The binder covered a largely helical surface of a transposon-transfer assisting family protein from an unclassified Blautia, where hydrophobic side chains lay among acidic groups and lysines. The effect of each mutation was inferred from predicted complexes, so structures and outcomes alike were computed, not measured.

Target sequence: MKLTVEEMILMKSFDHSKRSTAVASIAAEVTSMTDPELKKMCMDLKEKIAAMPDSEFTAIDFTVYDEDLVNAG

Starting nanobody (VHH): QVQLQESGGGLVQPGGSLRLSCAASGDTSGVLVNGWYRQAPGHQRELVAVKYAFSGTGYTESVKGRFTISRDNARKMVYLQMNSLKPEDTAVYYCNAIQIRRGGGGYRAQDYWGQGTQVTVSS

Modelled complex:
Amino acid sequence: MKLTVEEMILMKSFDHSKRSTAVASIAAEVTSMTDPELKKMCMDLKEKIAAMPDSEFTAIDFTVYDEDLVNAG
Amino acid sequence: QVQLQESGGGLVQPGGSLRLSCAASGDTSGVLVNGWYRQAPGHQRELVAVKYAFSGTGYTESVKGRFTISRDNARKMVYLQMNSLKPEDTAVYYCNAIQIRRGGGGYRAQDYWGQGTQVTVSS
């Protein structure tokens, strides 16, 4: 299961040091979110990461450079 | 749409400090990444600092320990505190925002740029 560029950007917005931390970080932040569209995006990502094996999550390269961020969109 | 406007640039002596401000307006929901970039004459634009909405910050090596990015969500402001300025920091500084929105059957990232503010470090 691969993350899209947009999902990578969203995931980088949270602690993503490992899968369990990523799931917990998203869960903690969504409880105080008031933007329903952002909340839905974060909950969808959390579900996707939670369904992923730890080994698959560890293989994701979160060292996406600024040129990838600039080219997004 | 998001509009960004920088301010706070100017002329400063080596060792001095400046605080750059980036004011955002428009629909800022879904802005998850903020950055400061700089461009000196004859050089490519380079990342200086990045702030992720729910996690940490990043800095290019040459500014670590001297520059600090921060974000005030209530005021829709992003700041770059620049301390211990050096002549090599002379550049036009741009703020950047990356917004994630729904569209096209999924999510789309859009980036927005300010027009820049000049920082000149000279004696």
């Amino acid at each position: 299961m691969k993350l899209t560029v947009e999902e990578m950007i969203l995931m980088k917005s949270f602690d993503h040091s490992k899968r369990s931390t990523a799931v917990a970080s998203i869960a903690a932040e969504v409880t105080s979110m008031t933007d329903p569209e952002l909340k839905k995006m974060c909950m969808d990502l959390k579900e996707k990461i939670a369904a992923m094996p730890d080994s698959e999550f560890t293989a994701i390269d979160f060292t996406v450079y600024d040129e990838d961020l600039v080219n997004a969109g | 749409q998001v509009q960004l406007q920088e301010s706070g640039g100017g002329l400063v002596q080596p060792g001095g400090s400046l605080r750059l401000s980036c004011a955002a307006s428009g629909d800022t929901s879904g802005v998850l990444v903020n950055g400061w970039y700089r461009q000196a004459p004859g050089h490519q634009r380079e990342l200086v600092a990045v702030k992720y909405a729910f996690s940490g910050t990043g800095y290019t090596e040459s500014v670590k320990g001297r520059f600090t990015i921060s974000r005030d969500n209530a005021r829709k402001m992003v700041y770059l505190q620049m301390n211990s300025l050096k002549p090599e920091d002379t550049a036009v500084y741009y703020c950047n925002a990356i917004q994630i929105r729904r569209g096209g059957g999924g999510y789309r990232a859009q980036d927005y740029w300010g027009q820049g503010t000049q920082v000149t470090v000279s004696s």

Residues were numbered sequentially along each chain, without an antibody scheme. Initially, the nanobody's CDR1 rested on target Leu10 and Leu38, CDR2 lay along Lys12 to Phe14, and CDR3 reached Glu6, Ile9, Glu37 and Met41. Every mutation was made in the binder, on the best design so far.

## Candidate 1

G30H+F54A+R102K was predicted to be neutral and was not kept. In a different pose, Ala54 in CDR2 lost the phenylalanine's backbone hydrogen bond to target Ser13 but made one to Glu29. Lys102 in CDR3 formed a salt bridge with target Glu37, while His30 only grazed the surface.

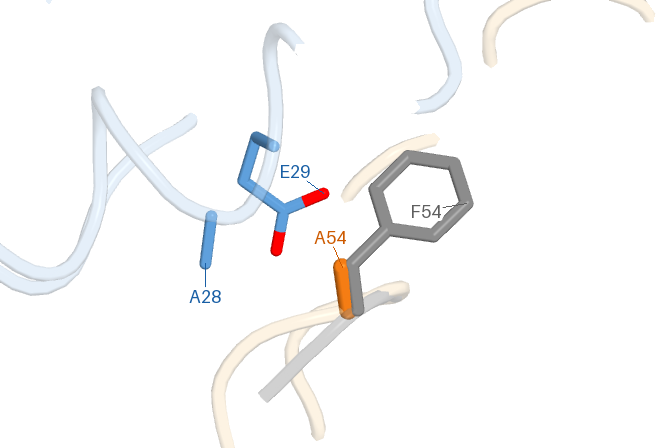
F54A near target Ala28 and Glu29, with the old binder overlaid on the new pose (old side chain gray, new orange, target blue). The close-ups each come from a single predicted structure, whose polar contacts are dashed; the discussion ignores those that don't recur across predictions.

## Candidate 2

L32A+A53I+F54L ranked about level and was set aside. Ala32 in CDR1 withdrew from target Leu10 and Leu38, and Leu54 retained only Glu29. The enlarged Ile53 packed against target Ser13, Met33 and Leu38, perhaps replacing the hydrophobic contact that its smaller neighbours gave up.

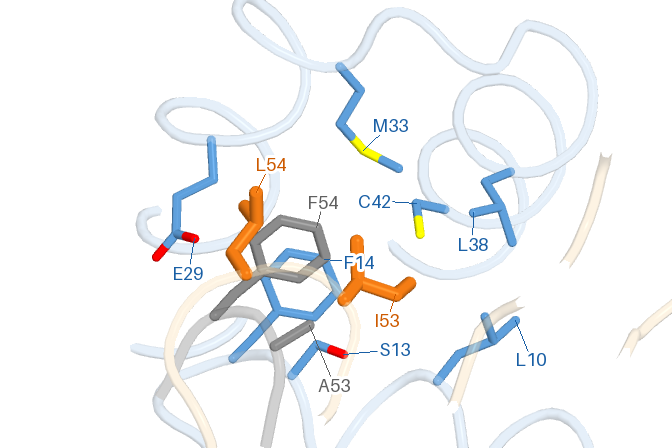
F54L and A53I near target Ser13, Glu29, Met33 and Leu38.

## Candidate 3

Y52F+S55G was predicted to impair binding, and no reliable pose emerged. In CDR2, Tyr52 had rested on target Lys12 and Ser13, and Ser55 had hydrogen-bonded to both backbones. Losing hydroxyl groups or gaining a flexible glycine may have loosened the loop.

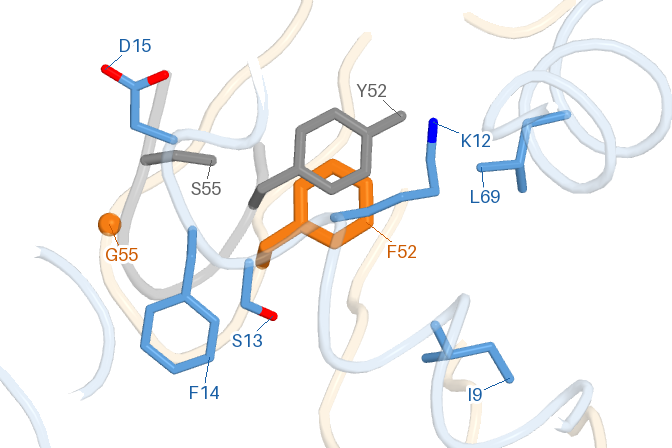
Y52F and S55G beside target Lys12, Ser13 and Phe14.

## Candidate 4

Y107F+R108W, in CDR3, was predicted to be tolerated, without displacing the starting design. Phe107 lost the tyrosine's hydrogen bond to target Asp44 but added packing on Glu7 and Leu10, and Trp108 settled against Glu6. The hydrogen bond therefore appeared replaceable.

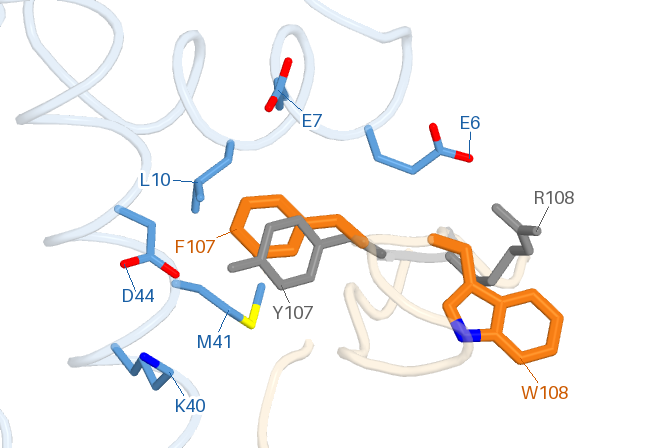
Y107F and R108W near target Glu6, Leu10, Met41 and Asp44.

## Candidate 5

L32F+Y107R+R108K ranked worse. Without a dependable pose the cause stayed uncertain, but Phe32 may have crowded target Leu10 and Leu38, or charged Arg107 may have suited Met41 less well than the tyrosine ring had.

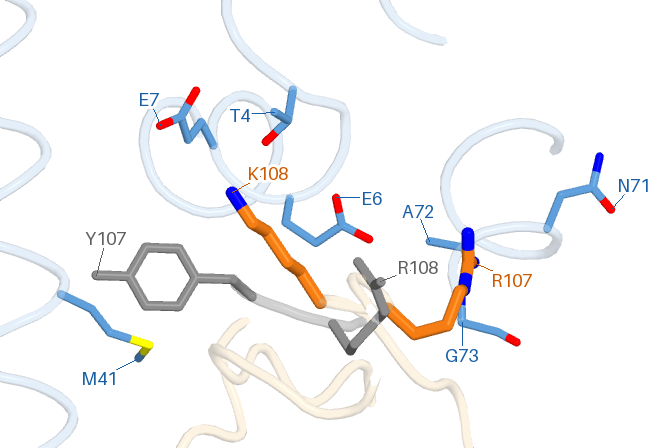
Y107R and R108K, overlaid on the earlier pose, near target Glu6 and Met41.

## Candidate 6

F54S+S55D+Q110Y was predicted to be deleterious and could not be placed with confidence. It removed the ring that had covered target Phe14 and Met33 and introduced a carboxylate beside it, plausibly unwelcome on this partly hydrophobic patch. Binder Gln110 had made no lasting contact.

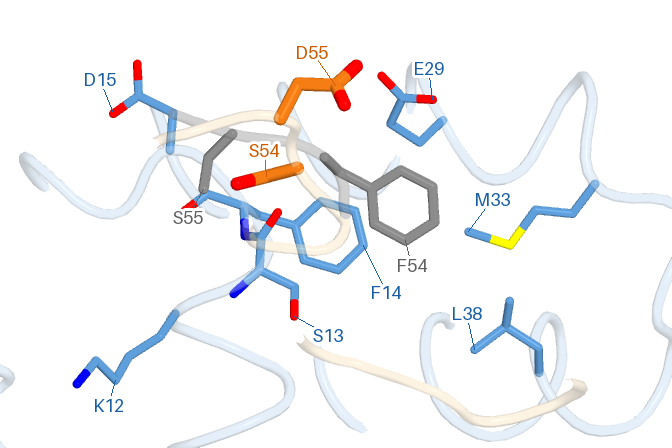
F54S and S55D, overlaid on the earlier pose, near target Ser13, Phe14 and Met33.

## Candidate 7

R102L+Y107Q was predicted to bind far more tightly and became the best design so far. Arg102 had held a positive charge close to target Lys40, whereas Leu102 packed on Glu37 and Met41 and made a backbone hydrogen bond to Glu37. Gln107 kept contact with target Glu6 and Met41, and binder Leu47, Tyr52 and Ile98 gained contacts at Tyr65 or Asp66. Exchanging repulsion for hydrophobic packing was a plausible explanation, although neither mutation was tested alone.

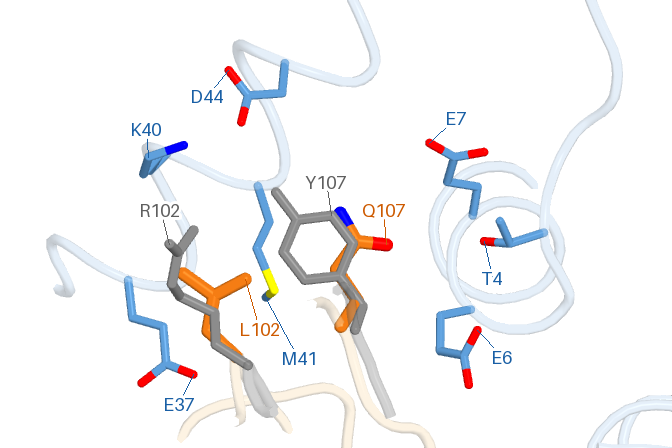
Y107Q and R102L near target Glu6, Glu37, Lys40 and Met41.

## Candidate 8

F54Y+S55A+I100L ranked worse than candidate 7. Tyr54 and Ala55 preserved the backbone hydrogen bonds to target Ser13, while Leu100 in CDR3 exchanged Ile9 for Glu6 and Leu10. Binder Arg101 gained a salt bridge to target Asp35, but packing on Leu38, Tyr65 and Asp66 diminished, possibly outweighing it.

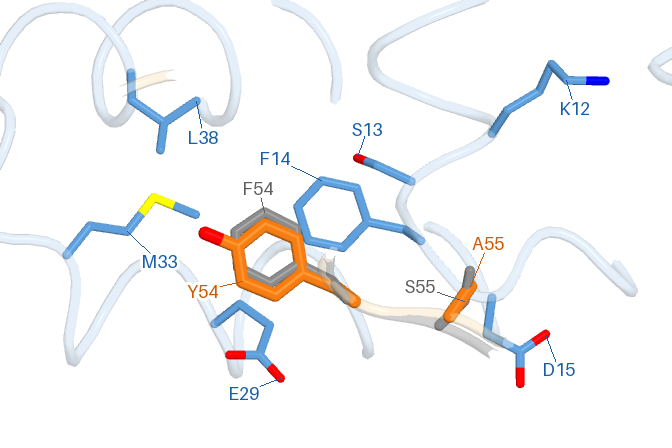
F54Y and S55A beside target Ser13, Phe14, Glu29 and Met33.

## Candidate 9

F54Y+S55A+G103R was predicted to be advantageous and was carried forward. The CDR2 backbone again held target Ser13, and binder Arg101 again reached Asp35, but this time the packing on Tyr65 and Asp66 survived. Arg103 made no stable contact, so any contribution may have come from loop shape or longer-range attraction to the acidic surface.

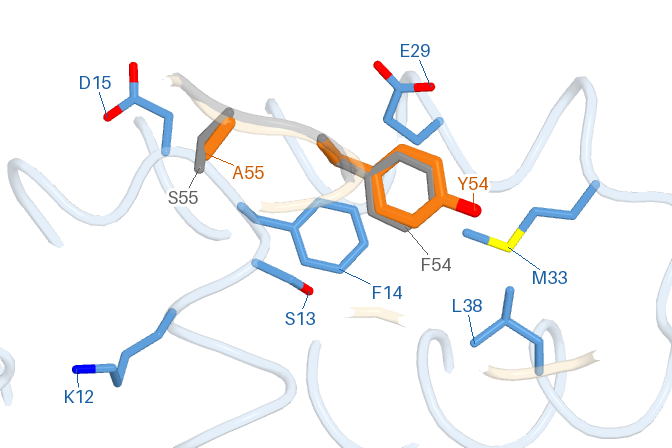
F54Y and S55A with target Lys12 to Asp15, Glu29 and Met33.

## Candidate 10

L32I+I98W was predicted to be strongly damaging relative to candidate 9. Ile98 in CDR3 had fitted against target Ile9, Asp66 and Val70, whereas Trp98 found no consistent partner, suggesting that the indole was too large. Ile32 added contacts with target Ile9 and Ser13, but binder Leu47 left Tyr65.

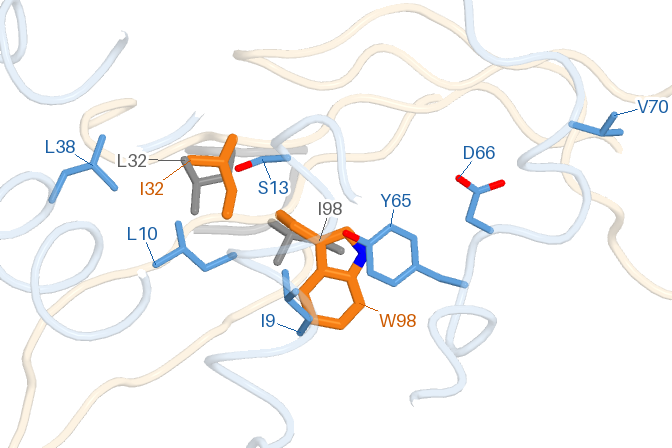
I98W and L32I near target Ile9, Leu10, Asp66 and Val70.

## Candidate 11

R101N+A109Y, in CDR3, ranked far worse. Neutral Asn101 could not maintain the arginine's salt bridges to target Asp35 and Glu37. Tyr109 lay against target Val5 and Ile9 instead of Glu6, and the pose shifted, separating binder Tyr52 from Asp66. Lost charge pairing and added bulk could each have contributed.

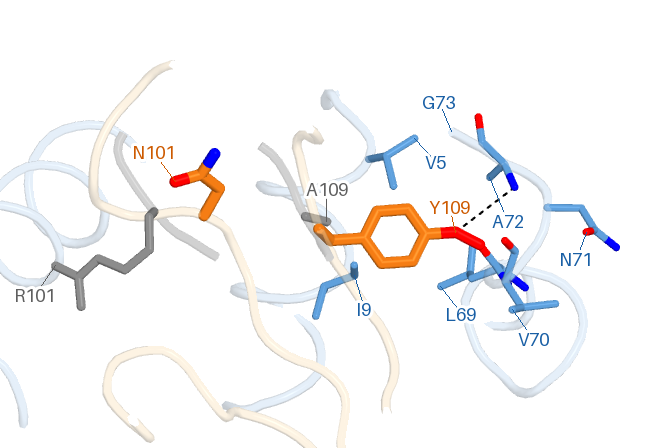
A109Y and R101N, with target Val5, Ile9 and Leu69 to Gly73.

## Candidate 12

G58D+I100L+Q110Y was predicted to improve binding and became the best design so far. Leu100 touched the same target residues as the isoleucine (Glu6, Ile9, Leu10 and Met41), and neither Asp58 nor Tyr110 engaged the target steadily, so direct contacts did not explain the gain. Elsewhere, binder Leu32, Val33 and Leu102 gained packing on Leu38, Asp66 and Lys40, respectively, while Ala109 loosened from Glu6. Given candidate 8, the effect of I100L may have depended on its context.

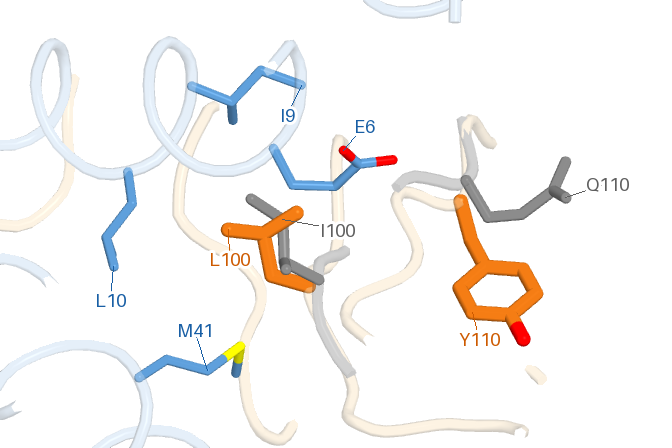
I100L and Q110Y, with target Glu6, Ile9, Leu10 and Met41.

## Candidate 13

Y54F+I98W+D111Q was predicted to bind more weakly than candidate 12. Phe54 kept most of the tyrosine's contacts, but Trp98 moved from target Asp66 and Val70 to Leu69 and Ala72, and Gln111 scarcely reached Val70. Binder Val33 and Tyr52 also lost packing on Asp66, again consistent with excess bulk at position 98.

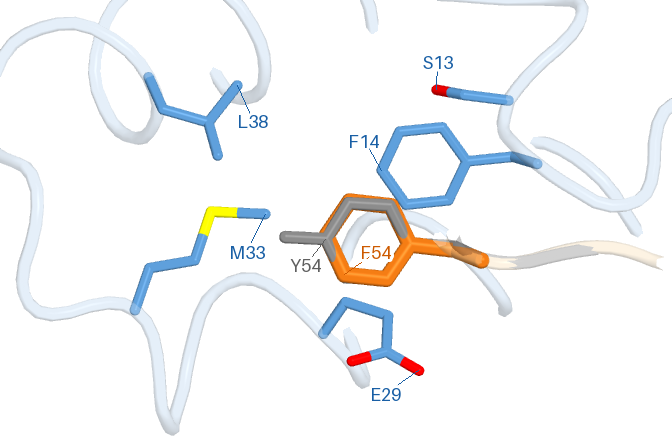
Y54F near target Ser13, Phe14, Glu29, Met33 and Leu38.

## Candidate 14

Y52T+A53L+Q107K was predicted to be highly deleterious, leaving no credible pose. Tyr52 had spanned target Lys12, Ser13 and Asp66, hydrogen-bonding to the last, and threonine was probably too short to do so. The larger Leu53, or the charge of Lys107 beside target Met41, may have added to the cost.

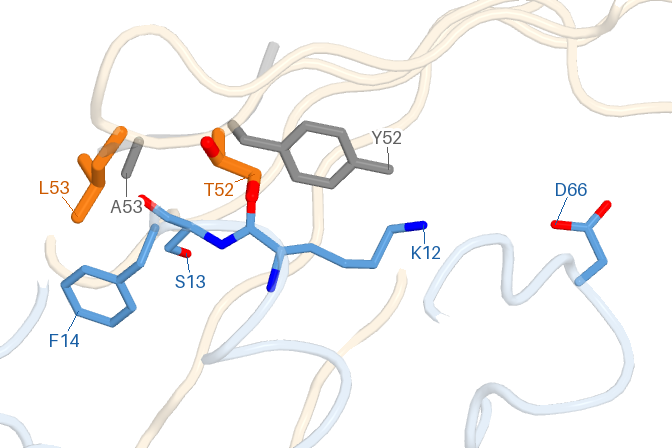
Y52T and A53L near target Lys12, Ser13 and Asp66.

## Candidate 15

I98Y+A109F ranked much worse. Tyr98 hydrogen-bonded to the backbone of target Leu69 but abandoned Ile9, Asp66 and Val70, while Phe109 packed on Glu6, Ile9 and Ala72. Binder Leu47 lost Tyr65 and Tyr52 lost its bond to Asp66, as though the two rings had wedged that side open.

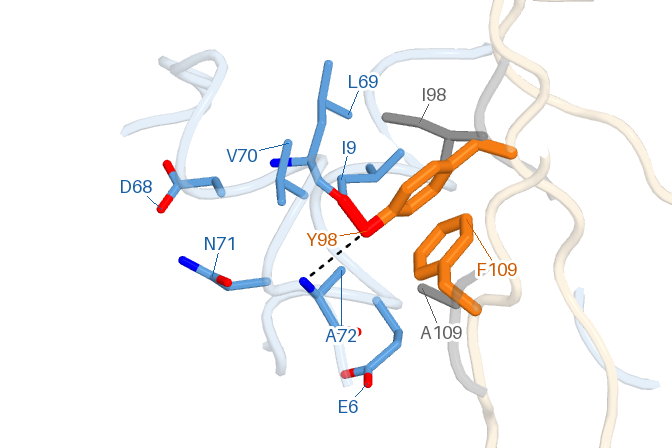
I98Y and A109F near target Glu6, Ile9, Leu69 and Ala72.

## Candidate 16

L100N+R108P was predicted to impair binding severely. Asn100 hydrogen-bonded to target Glu37 but lost the leucine's packing on Glu6, Ile9 and Leu10, and the pose shifted. An amide probably suited this hydrophobic centre poorly, although Pro108, which made no persistent contact, may also have distorted CDR3.

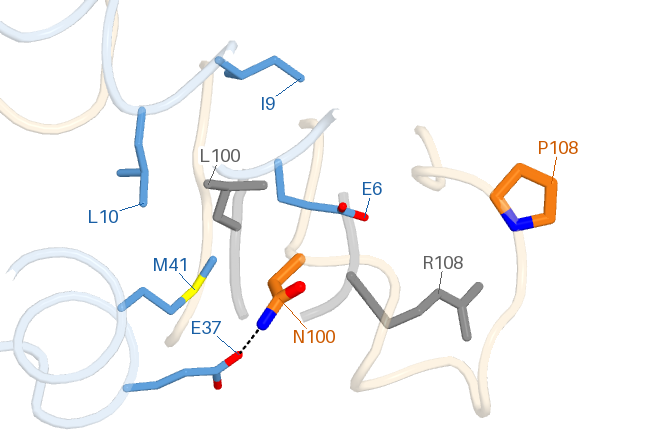
L100N and R108P near target Ile9, Leu10, Glu37 and Met41.

## Candidate 17

Y52E+Y54R+A55K was predicted to bind far more weakly, with no trustworthy pose. Three charges replaced CDR2 residues that had packed on target Ser13, Phe14 and Met33, among others. Burying them was probably costly, and Glu52 may have been repelled by target Asp66.

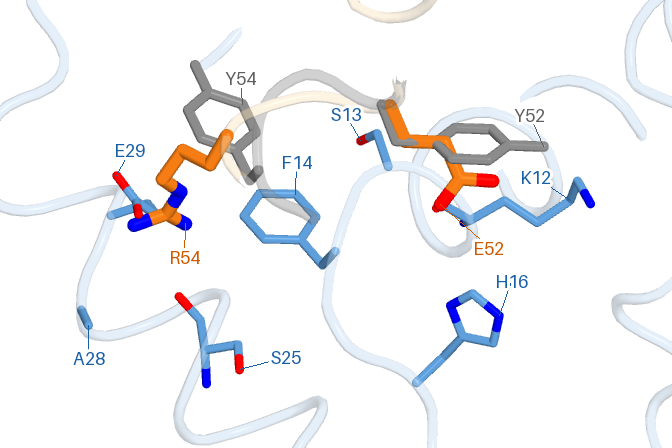
Y54R and Y52E, overlaid on the earlier pose, near target Lys12, Phe14 and Glu29.

## Candidate 18

S29Y+L102M was predicted to be neutral and was not adopted. Met102, another hydrophobic side chain, reproduced the leucine's contacts with target Glu37, Lys40 and Met41. Tyr29 in CDR1 added packing on target Asp35 without evident benefit.

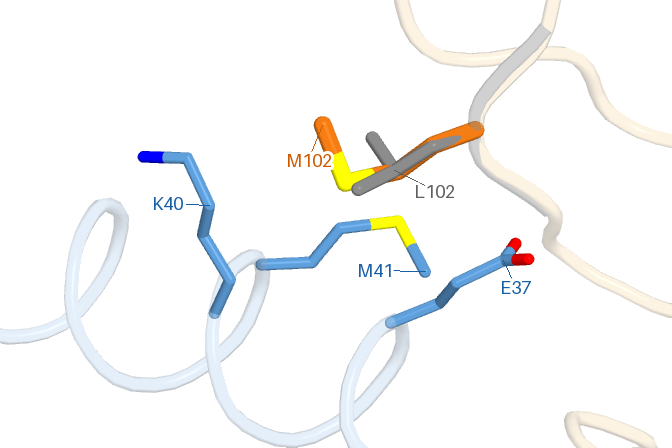
L102M beside target Glu37, Lys40 and Met41.

## Candidate 19

Y52R+Y54K ranked far worse, and the pose could not be resolved. Although target Asp66 and Glu29 offered complementary charges, flexible cations apparently could not replace the two rings, perhaps because Lys12 repelled them or Phe14 and Met33 were left uncovered.

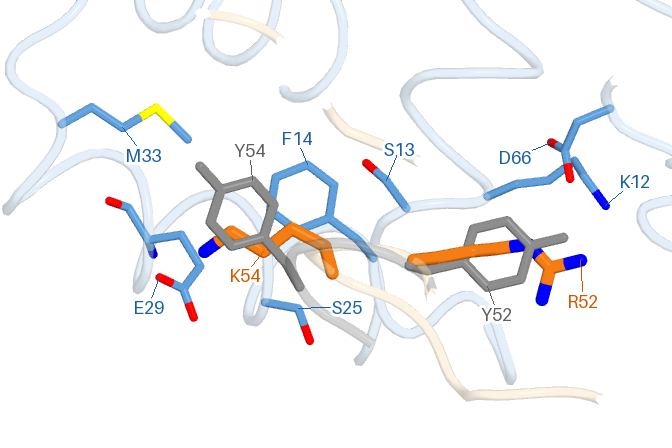
Y54K and Y52R, overlaid on the earlier pose, near target Lys12, Glu29, Met33 and Asp66.

## The final design

Candidate 12 was the best overall, ranking far above the start with a confidently predicted interface. It carried F54Y+S55A+G58D+I100L+R102L+G103R+Y107Q+Q110Y.

Final sequence: QVQLQESGGGLVQPGGSLRLSCAASGDTSGVLVNGWYRQAPGHQRELVAVKYAYAGTDYTESVKGRFTISRDNARKMVYLQMNSLKPEDTAVYYCNAIQLRLRGGGQRAYDYWGQGTQVTVSS

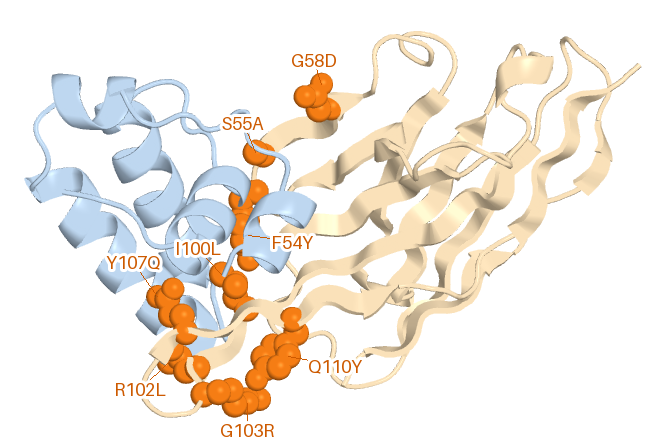
The final complex, with target pale blue, binder pale orange and side chains differing from the start as orange spheres.

Although mutations were always tested in groups, the predictions favored a consistent arrangement. Aliphatic binder residues covered the hydrophobic centre: Leu32 on target Leu10 and Leu38, and leucine or isoleucine at position 100 on Ile9, Leu10 and Met41. Position 102 suited leucine or methionine beside target Lys40, with Gln107 nearby on Glu6 and Met41. Positive charge was favored opposite target Asp35 and Glu37, where Arg101 bridged both and, in the final model, Arg103 also paired with Glu37.

In CDR2, the predictions favored Tyr52 reaching from target Lys12 to Asp66, and uncharged residues at 54 and 55 whose backbones bonded to Ser13. Compact Ile98 fitted against target Asp66 and Val70, while framework Leu47 covered Tyr65 and Arg45 and Trp113 met Glu67.

The changes to avoid, on these predictions, were aromatic rings at binder positions 98 and 109, a polar residue at 100, charges at 52, 54, 55 or 107, and loss of Tyr52 or Arg101. New contacts seldom compensated when the binder's hold on target Tyr65 and Asp66 loosened.